Antibody Fv variants against a RelE/StbE family toxin

The target was an addiction module toxin of the RelE/StbE family: MHLISMKAILDAVNTFPHHKEELLLLGRVIEKGNCPTPAALKKLYPTLDNFKYLDKHYIIDIANNNLRVVALIFFESQKFYVRHVFTHKEYDRFTDKHRAKGKK

The starting Fv, numbered sequentially along each chain, was: VH: EVQLVQSGAEVKKPGSSVKVSCKASGYSLRYYIVSWVRQAPGQGLEWMGEILPVIDETYYAQKFQGRVTITADESTSTAYMELSSLRSEDTAVYYCARTMIVLRFVLDYWGQGTLVTVSS VL: NFMLTQPHSVSESPGKTVTISCTRSSGDSSGNYVQWYQQRPGSAPTTVIYRGSNRPSGVPDRFSGSIDSSSNSASLTISGLKTEDEADYYCQSGDLSLKVSVFGGGTKLTVL

Modelled complex:
Amino acid sequence: MHLISMKAILDAVNTFPHHKEELLLLGRVIEKGNCPTPAALKKLYPTLDNFKYLDKHYIIDIANNNLRVVALIFFESQKFYVRHVFTHKEYDRFTDKHRAKGKK
Amino acid sequence: EVQLVQSGAEVKKPGSSVKVSCKASGYSLRYYIVSWVRQAPGQGLEWMGEILPVIDETYYAQKFQGRVTITADESTSTAYMELSSLRSEDTAVYYCARTMIVLRFVLDYWGQGTLVTVSS
Amino acid sequence: NFMLTQPHSVSESPGKTVTISCTRSSGDSSGNYVQWYQQRPGSAPTTVIYRGSNRPSGVPDRFSGSIDSSSNSASLTISGLKTEDEADYYCQSGDLSLKVSVFGGGTKLTVL
């Protein structure tokens, strides 16, 4: 896949400097992993799941589940956009916002 | 079922090399880390290094840097560990183990072990 | 790099509880969890605890793990000891930044 948003990974490194190497590893695995389908990507990242509130958004846990990545993924064009890198607490707040909107 | 089956025991002379194989079944070798751990007689476990086949990256413990080479062959579903310039203190059981990329350093399945004896 | 320190041996009677400690010498333990392995003589190790406190399927719930970040340590607790628990126990942790892993020296558990 082509990683489109390297800036988001680098910003996350600034926010989570202890997880720098695992954040950079994500970038290398996405670029080299050749994952044409969600099933292929799930072999690398078994925690891969759909983010049900936003179309084509997915969640992936990294850094021994210390961080959760929200990604916009276009499998047909092989493009991967890192949208957010959260702690699980930050992710919970993010989902609460989207759950409230989706009930409308 | 996930299995890691290692090559048989070997007897080597000092100064030679050994290459231990680890055949994976029940999963795709490309997408998982393979780690190597050794245990000398009467001693504890010692981490040697690992390979991430999907990106062809290897990491070695400093003690083995320059003497160990870890490789993977996805077509045969087999990982290899080669240790060169063997000494008597390299006599040990060598294990391969599987690790998920998302659970770094967690060894979830182990091979049966391969005894390598280095003697003159 | 860092070291993990375990007691060399522990012993306790059947039915009792034992706790094995594992202390990290240096470095930030943030995001670097502790695993525990059981090894019986002549056998490969098996995983009894991963990521501090999780049990793999098939590991009895009398095995538990805990992390104490303030002392940079982890513990394996085995309650209701059985003679089959007599084994060597290794803690293990990594450093995600250095991309290396380290085992503790091991603890021989004797069940009297």
């Amino acid at each position: 896949m082509h990683l489109i948003s390297m800036k988001a990974i680098l910003d996350a490194v600034n926010t989570f400097p202890h997880h720098k190497e695992e954040l950079l590893l994500l970038g290398r695995v996405i670029e080299k992993g050749n994952c044409p389908t969600p099933a292929a990507l799930k072999k690398l990242y078994p925690t891969l799941d759909n983010f049900k509130y936003l179309d084509k958004h997915y969640i992936i846990d990294i850094a021994n589940n210390n961080l959760r990545v929200v990604a916009l993924i276009f499998f047909e064009s092989q493009k991967f956009y890192v949208r957010h890198v959260f702690t699980h607490k930050e992710y919970d707040r993010f989902t609460d916002k989207h759950r409230a909107k989706g009930k409308k | 079922e996930v299995q890691l089956v290692q090559s048989g025991a070997e007897v080597k002379k000092p100064g030679s090399s050994v290459k231990v194989s680890c055949k994976a079944s029940g999963y795709s070798l490309r997408y998982y880390i393979v780690s190597w751990v050794r245990q000398a007689p009467g001693q504890g476990l010692e981490w040697m290094g690992e390979i991430l086949p999907v990106i062809d990256e290897t990491y070695y413990a400093q003690k083995f840097q320059g003497r160990v080479t870890i490789t993977a062959d996805e077509s045969t579903s087999t990982a290899y560990m080669e240790l060169s310039s063997l000494r008597s203190e390299d006599t040990a059981v060598y294990y391969c183990a599987r690790t998920m990329i998302v659970l770094r350093f967690v060894l979830d399945y182990w091979g049966q072990g391969t005894l390598v004896t280095v003697s003159s | 790099n860092f070291m993990l320190t375990q007691p060399h041996s522990v012993s306790e009677s059947p039915g009792k509880t034992v706790t094995i400690s594992c202390t990290r010498s240096s470095g930030d333990s943030s995001g670097n969890y502790v695993q525990w392995y059981q090894q019986r003589p002549g056998s490969a190790p098996t995983t009894v605890i991963y990521r501090g406190s999780n049990r793999p399927s098939g590991v009895p719930d009398r095995f538990s793990g805990s992390i104490d970040s303030s002392s940079n340590s982890a513990s394996l607790t085995i309650s209701g000891l059985k003679t089959e628990d007599e084994a060597d126990y290794y803690c293990q942790s990594g450093d995600l930044s250095l991309k290396v892993s380290v085992f503790g020296g091991g603890t021989k558990l004797t069940v009297l």

All structures and effects on binding were computed predictions, not measurements.

With the starting Fv as the template, heavy I55L came out far behind in the prediction. Heavy Ile55, in CDR-H2, had rested against Arg28, Val29 and Lys32 on a target helix, and the leucine variant could not be placed reliably. Leucine is similarly large and hydrophobic but branches further from the backbone, so shape probably mattered here.

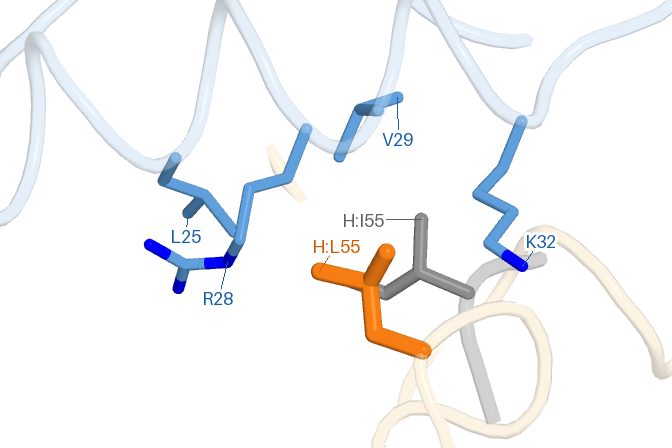
Heavy I55L near target Arg28, Val29 and Lys32, with the old side chain gray, the new one orange and target residues blue. Dashes in these pictures mark polar contacts in a single prediction; the description keeps to bonds found in a majority of the models.

Heavy R104S with light S97E was expected to reduce affinity sharply. In CDR-H3, heavy Arg104 had formed a salt bridge with target Glu22 and a backbone hydrogen bond to target Asn64, while light Ser97 in CDR-L3 had grazed target His18 and Glu21. No dependable pose emerged. Removing a positive charge and adding a negative one may both have been unfavorable beside these glutamates.

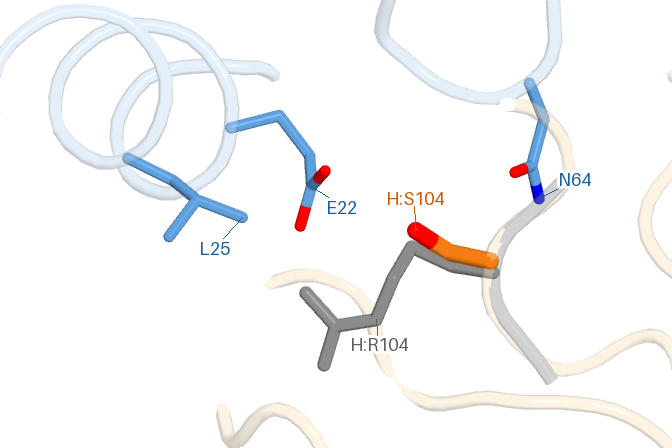
Heavy R104S laid onto the template's pose, near target Glu22 and Asn64.

A design combining heavy D56G, L103S and R104L with light S97L fell far behind in the prediction. Of the original residues, only heavy Arg104 had made substantial contact, and leucine could not reproduce its salt bridge. With the complex uncertain and the edits made together, that loss remained only a possible cause.

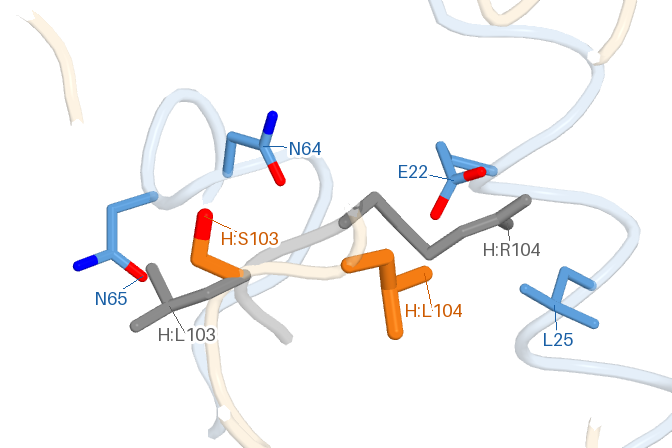
Heavy R104L and L103S laid onto the template's pose, near target Glu22, Asn64 and Asn65.

Heavy R30K with heavy L52Y left predicted affinity about unchanged, and the template was kept. Heavy Arg30 in CDR-H1 had hydrogen-bonded to the backbone of target Lys32, whereas lysine only brushed target Gly33 and Asn34. In CDR-H2, tyrosine lay against target Leu25 as leucine had, suggesting that its ring could supply the same nonpolar contact.

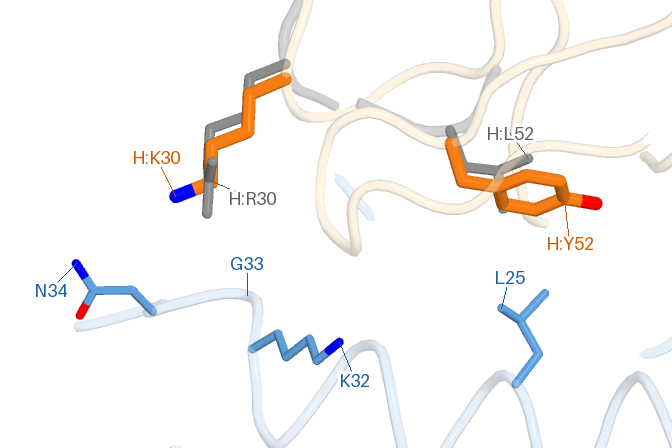
Heavy R30K and L52Y with target Leu25, Lys32, Gly33 and Asn34.

Pairing heavy Y59Q with heavy R104N was expected to reduce affinity greatly. Heavy Tyr59 in CDR-H2 had only skimmed target Arg28, so the likelier cost was a short, neutral asparagine replacing the arginine that reached target Glu22. There was no trustworthy pose to check this against.

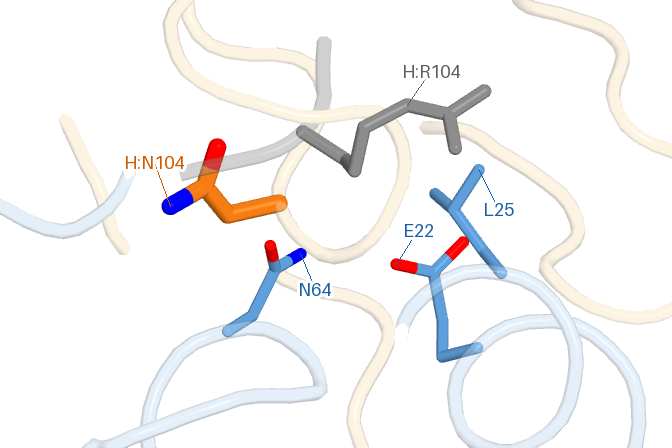
Heavy R104N laid onto the template's pose, beside target Glu22, Leu25 and Asn64.

Heavy L52V, I55Y and M100V with light K99Y came out far behind in the prediction. The original heavy residues had covered target Leu25, the patch around target Val29, and target Pro46, respectively, and light Lys99 had formed a salt bridge with target Glu21. The variant's placement was unclear, and the changes in shape could not be separated from the lost charge.

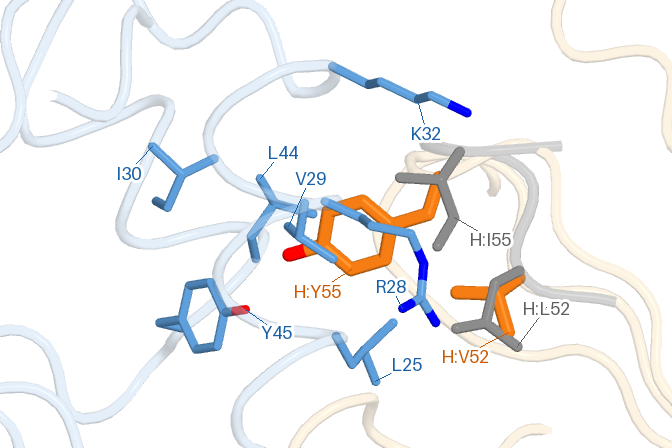
Heavy I55Y and L52V laid onto the template's pose, near target Leu25, Arg28, Val29 and Lys32.

On its own, heavy V54Q was expected to reduce affinity. This CDR-H2 valine had sat against target Leu44. The longer, polar glutamine presumably suited that hydrophobic neighbor less well, although its contacts could not be established.

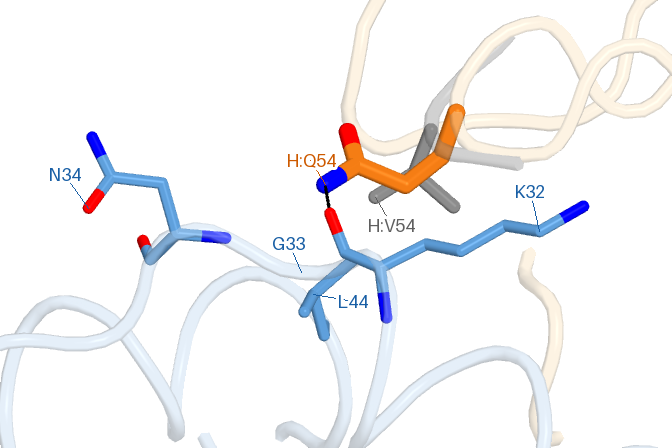
Heavy V54Q with target Lys32, Gly33, Asn34 and Leu44.

Heavy V102A came out ahead in the prediction and became the template. The CDR-H3 valine had pressed against target Tyr45 and Pro46, and alanine kept only the Tyr45 contact. Losing a contact did not explain the gain, but a smaller side chain may have fitted more easily against this target loop.

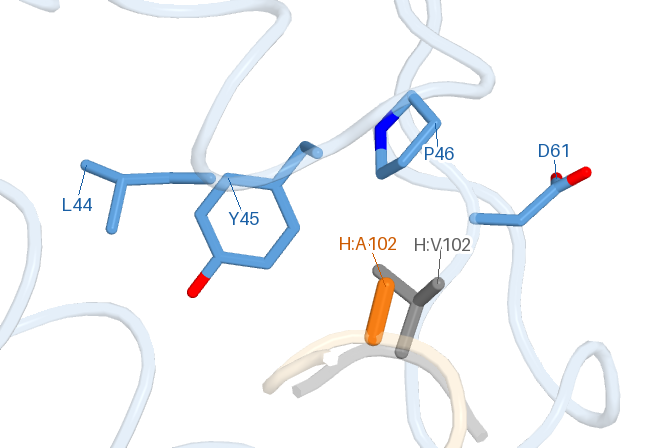
Heavy V102A with target Leu44, Tyr45, Pro46 and Asp61.

Heavy V54D put the next design far behind the new template in the prediction. No reliable complex was obtained. Aspartate placed a charge where valine had met target Leu44, and the cost of stripping water from a carboxylate could explain a larger setback than with glutamine.

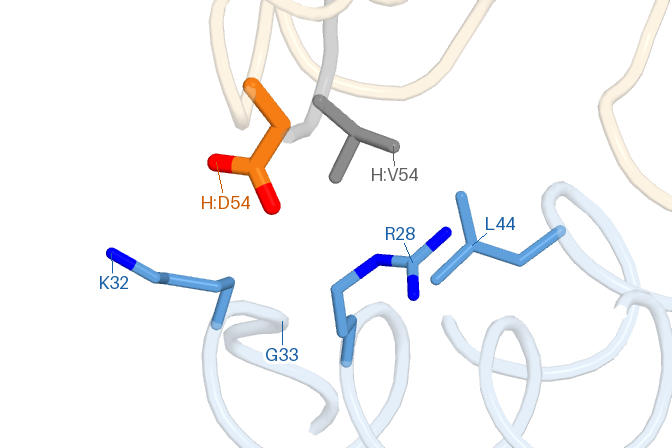
Heavy V54D with target Arg28, Lys32, Gly33 and Leu44.

Together, heavy Y32E, A102H and R104Y and light K99T were expected to reduce affinity severely. They put a ring where alanine had met target Tyr45, removed positive charges near target Glu21 and Glu22, and replaced a CDR-H1 tyrosine that had grazed target Lys43. Crowding and poorer charge matching were both plausible, but the pose was too uncertain to tell.

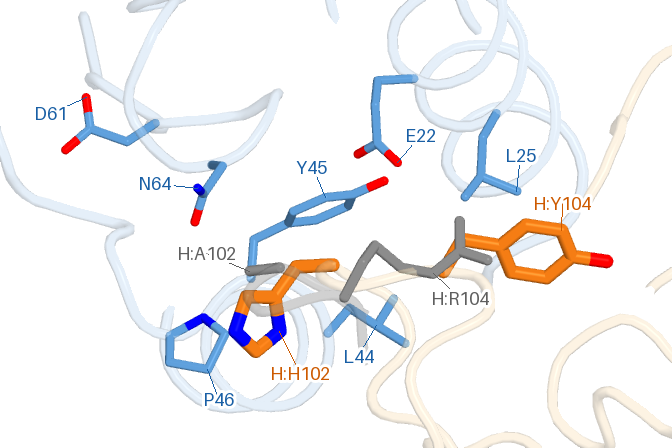
Heavy A102H and R104Y near target Glu22, Tyr45, Pro46 and Asn64.

Light K99H came out about level in the prediction and was not carried forward. In this template, the CDR-L3 lysine lay against target Glu21 but also near the positive target Arg28. Histidine made no lasting contact, and the contacts of heavy Leu52 with target Leu25 and light Leu96 with target Ala63 also disappeared. Relief of charge repulsion may have offset these losses.

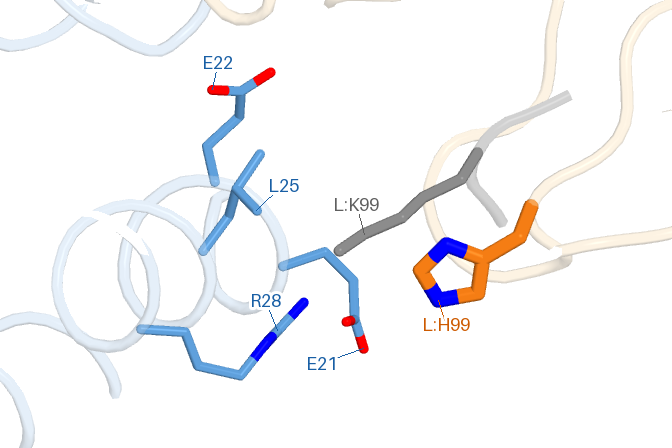
Light K99H with target Glu21, Glu22, Leu25 and Arg28.

Heavy L52H was expected to reduce affinity. Histidine did not maintain leucine's contact with target Leu25, and light Leu96 came away from target Ala63. Since the larger tyrosine had been tolerated in a paired design, polarity seemed a likelier problem than bulk.

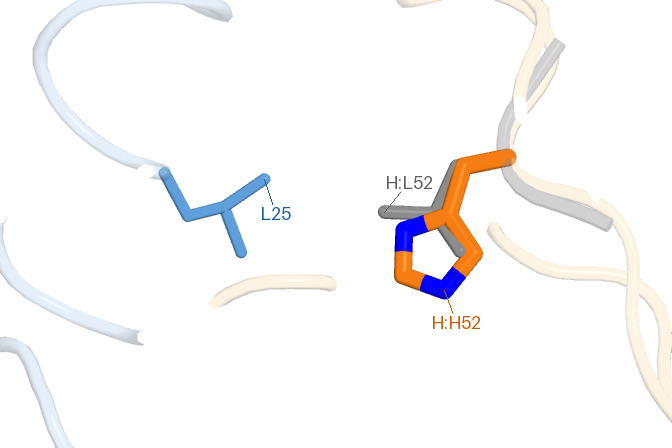
Heavy L52H beside target Leu25.

With heavy I55Q, the design dropped far behind in the prediction. Isoleucine's fit against target Arg28, Val29 and Lys32 gave way to an uncertain pose. A flexible amide was probably a poor match for the valine and the nonpolar stems of the two basic residues.

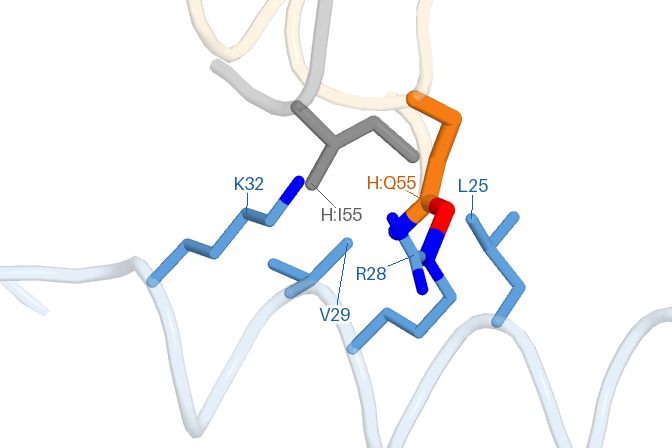
Heavy I55Q with target Leu25, Arg28, Val29 and Lys32.

Light N32S with light S97H was expected to enhance affinity, and both edits entered the template. Light His97 hydrogen-bonded to target Glu21, which serine had scarcely reached, and light Ser32 in CDR-L1 brushed target Asn64, where asparagine had made no stable contact. Elsewhere, heavy Ile55 gained a backbone hydrogen bond to target Lys32, heavy Ile101 met target Leu44, and light Arg51 met target Asn64. Meanwhile, heavy Leu52 loosened from target Leu25, and heavy Arg104 lost its salt bridge and backbone hydrogen bond. The gain may have reflected this wider rearrangement and could not be assigned to either edit.

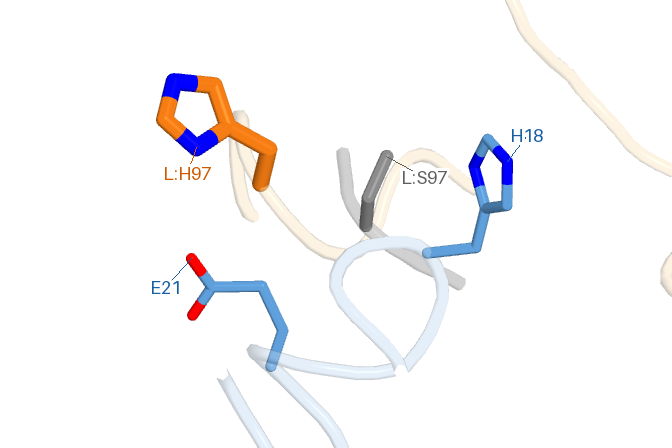
Light S97H with target His18 and Glu21.

Heavy Y32G with heavy L52K came out behind in the prediction. The original residues had lightly touched target Lys43 and Leu25, respectively, and neither replacement held a contact. Light His97 also lost its bond to target Glu21. Glycine may have loosened CDR-H1, or lysine may have been too polar for target Leu25.

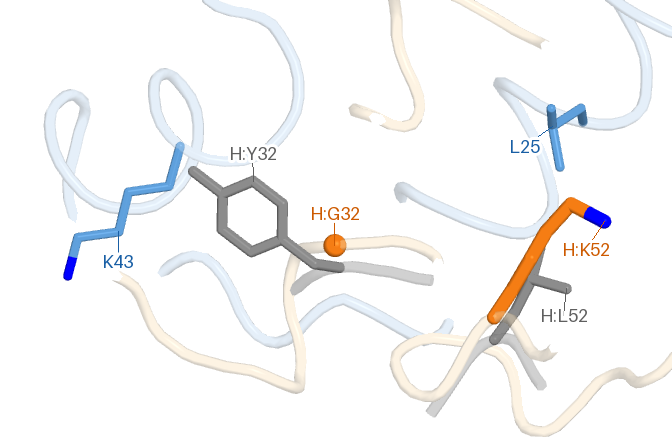
Heavy L52K and Y32G with target Leu25 and Lys43.

Heavy S28T and A102S with light R51T and H97S were expected to enhance affinity, and this design became the template. Heavy Ser102, still small, kept the contact with target Tyr45 and added a backbone-to-backbone hydrogen bond with target Asn64, suggesting a well-seated loop. In CDR-L2, light Thr51 lay against the same asparagine, as arginine had, and also hydrogen-bonded to it. Heavy Thr28 in CDR-H1 newly grazed target Lys43, while restoring light Ser97 gave up the bond to target Glu21.

Around these edits, heavy Tyr32 bonded to the backbone of target Lys43, heavy Leu52 regained target Leu25, and heavy Val54 shifted from target Leu44 to Val29. Heavy Ile55 lost its backbone bond, and heavy Glu57 lost its close packing with target Arg28. The new bonds to target Asn64 offered a plausible explanation, but no edit was tested alone.

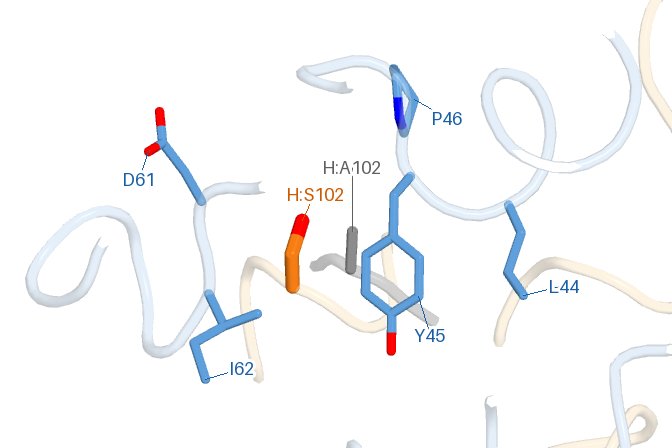
Heavy A102S near target Tyr45, Pro46, Asp61 and Ile62.

This last design was the best overall and came out far ahead of the start in the prediction. It carried heavy S28T and V102S and light N32S and R51T: VH: EVQLVQSGAEVKKPGSSVKVSCKASGYTLRYYIVSWVRQAPGQGLEWMGEILPVIDETYYAQKFQGRVTITADESTSTAYMELSSLRSEDTAVYYCARTMISLRFVLDYWGQGTLVTVSS VL: NFMLTQPHSVSESPGKTVTISCTRSSGDSSGSYVQWYQQRPGSAPTTVIYTGSNRPSGVPDRFSGSIDSSSNSASLTISGLKTEDEADYYCQSGDLSLKVSVFGGGTKLTVL

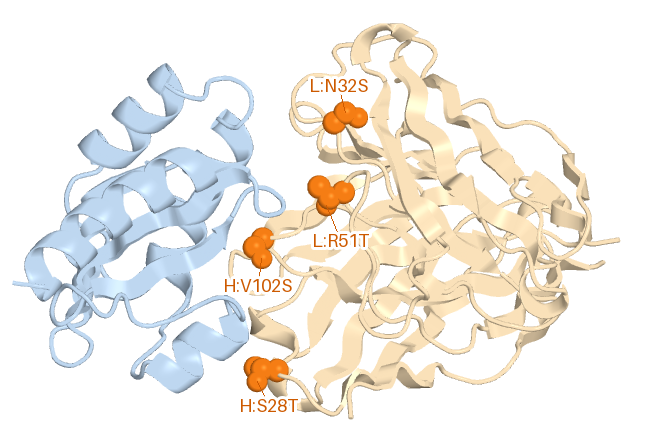
The final complex, with the target pale blue, the binder pale orange and side chains that differ from the start as orange spheres.

Overall, the predictions favored a hydrophobic CDR-H2 against target Leu25, Val29 and Leu44: isoleucine at heavy 55, valine at heavy 54, and leucine, or possibly tyrosine, at heavy 52. Heavy Glu57 flanked this patch with a salt bridge to target Arg28. They also favored a small residue at heavy 102 against target Tyr45, and hydrogen bonds to target Asn64 from the CDR-H3 backbone and light Thr51. Heavy Arg104 appeared worth keeping, although it was never replaced alone and its salt bridge was absent from the best design. The edits they disfavored most clearly were histidine at heavy 52, polar or charged side chains at heavy 54, and either glutamine or the seemingly conservative leucine at heavy 55.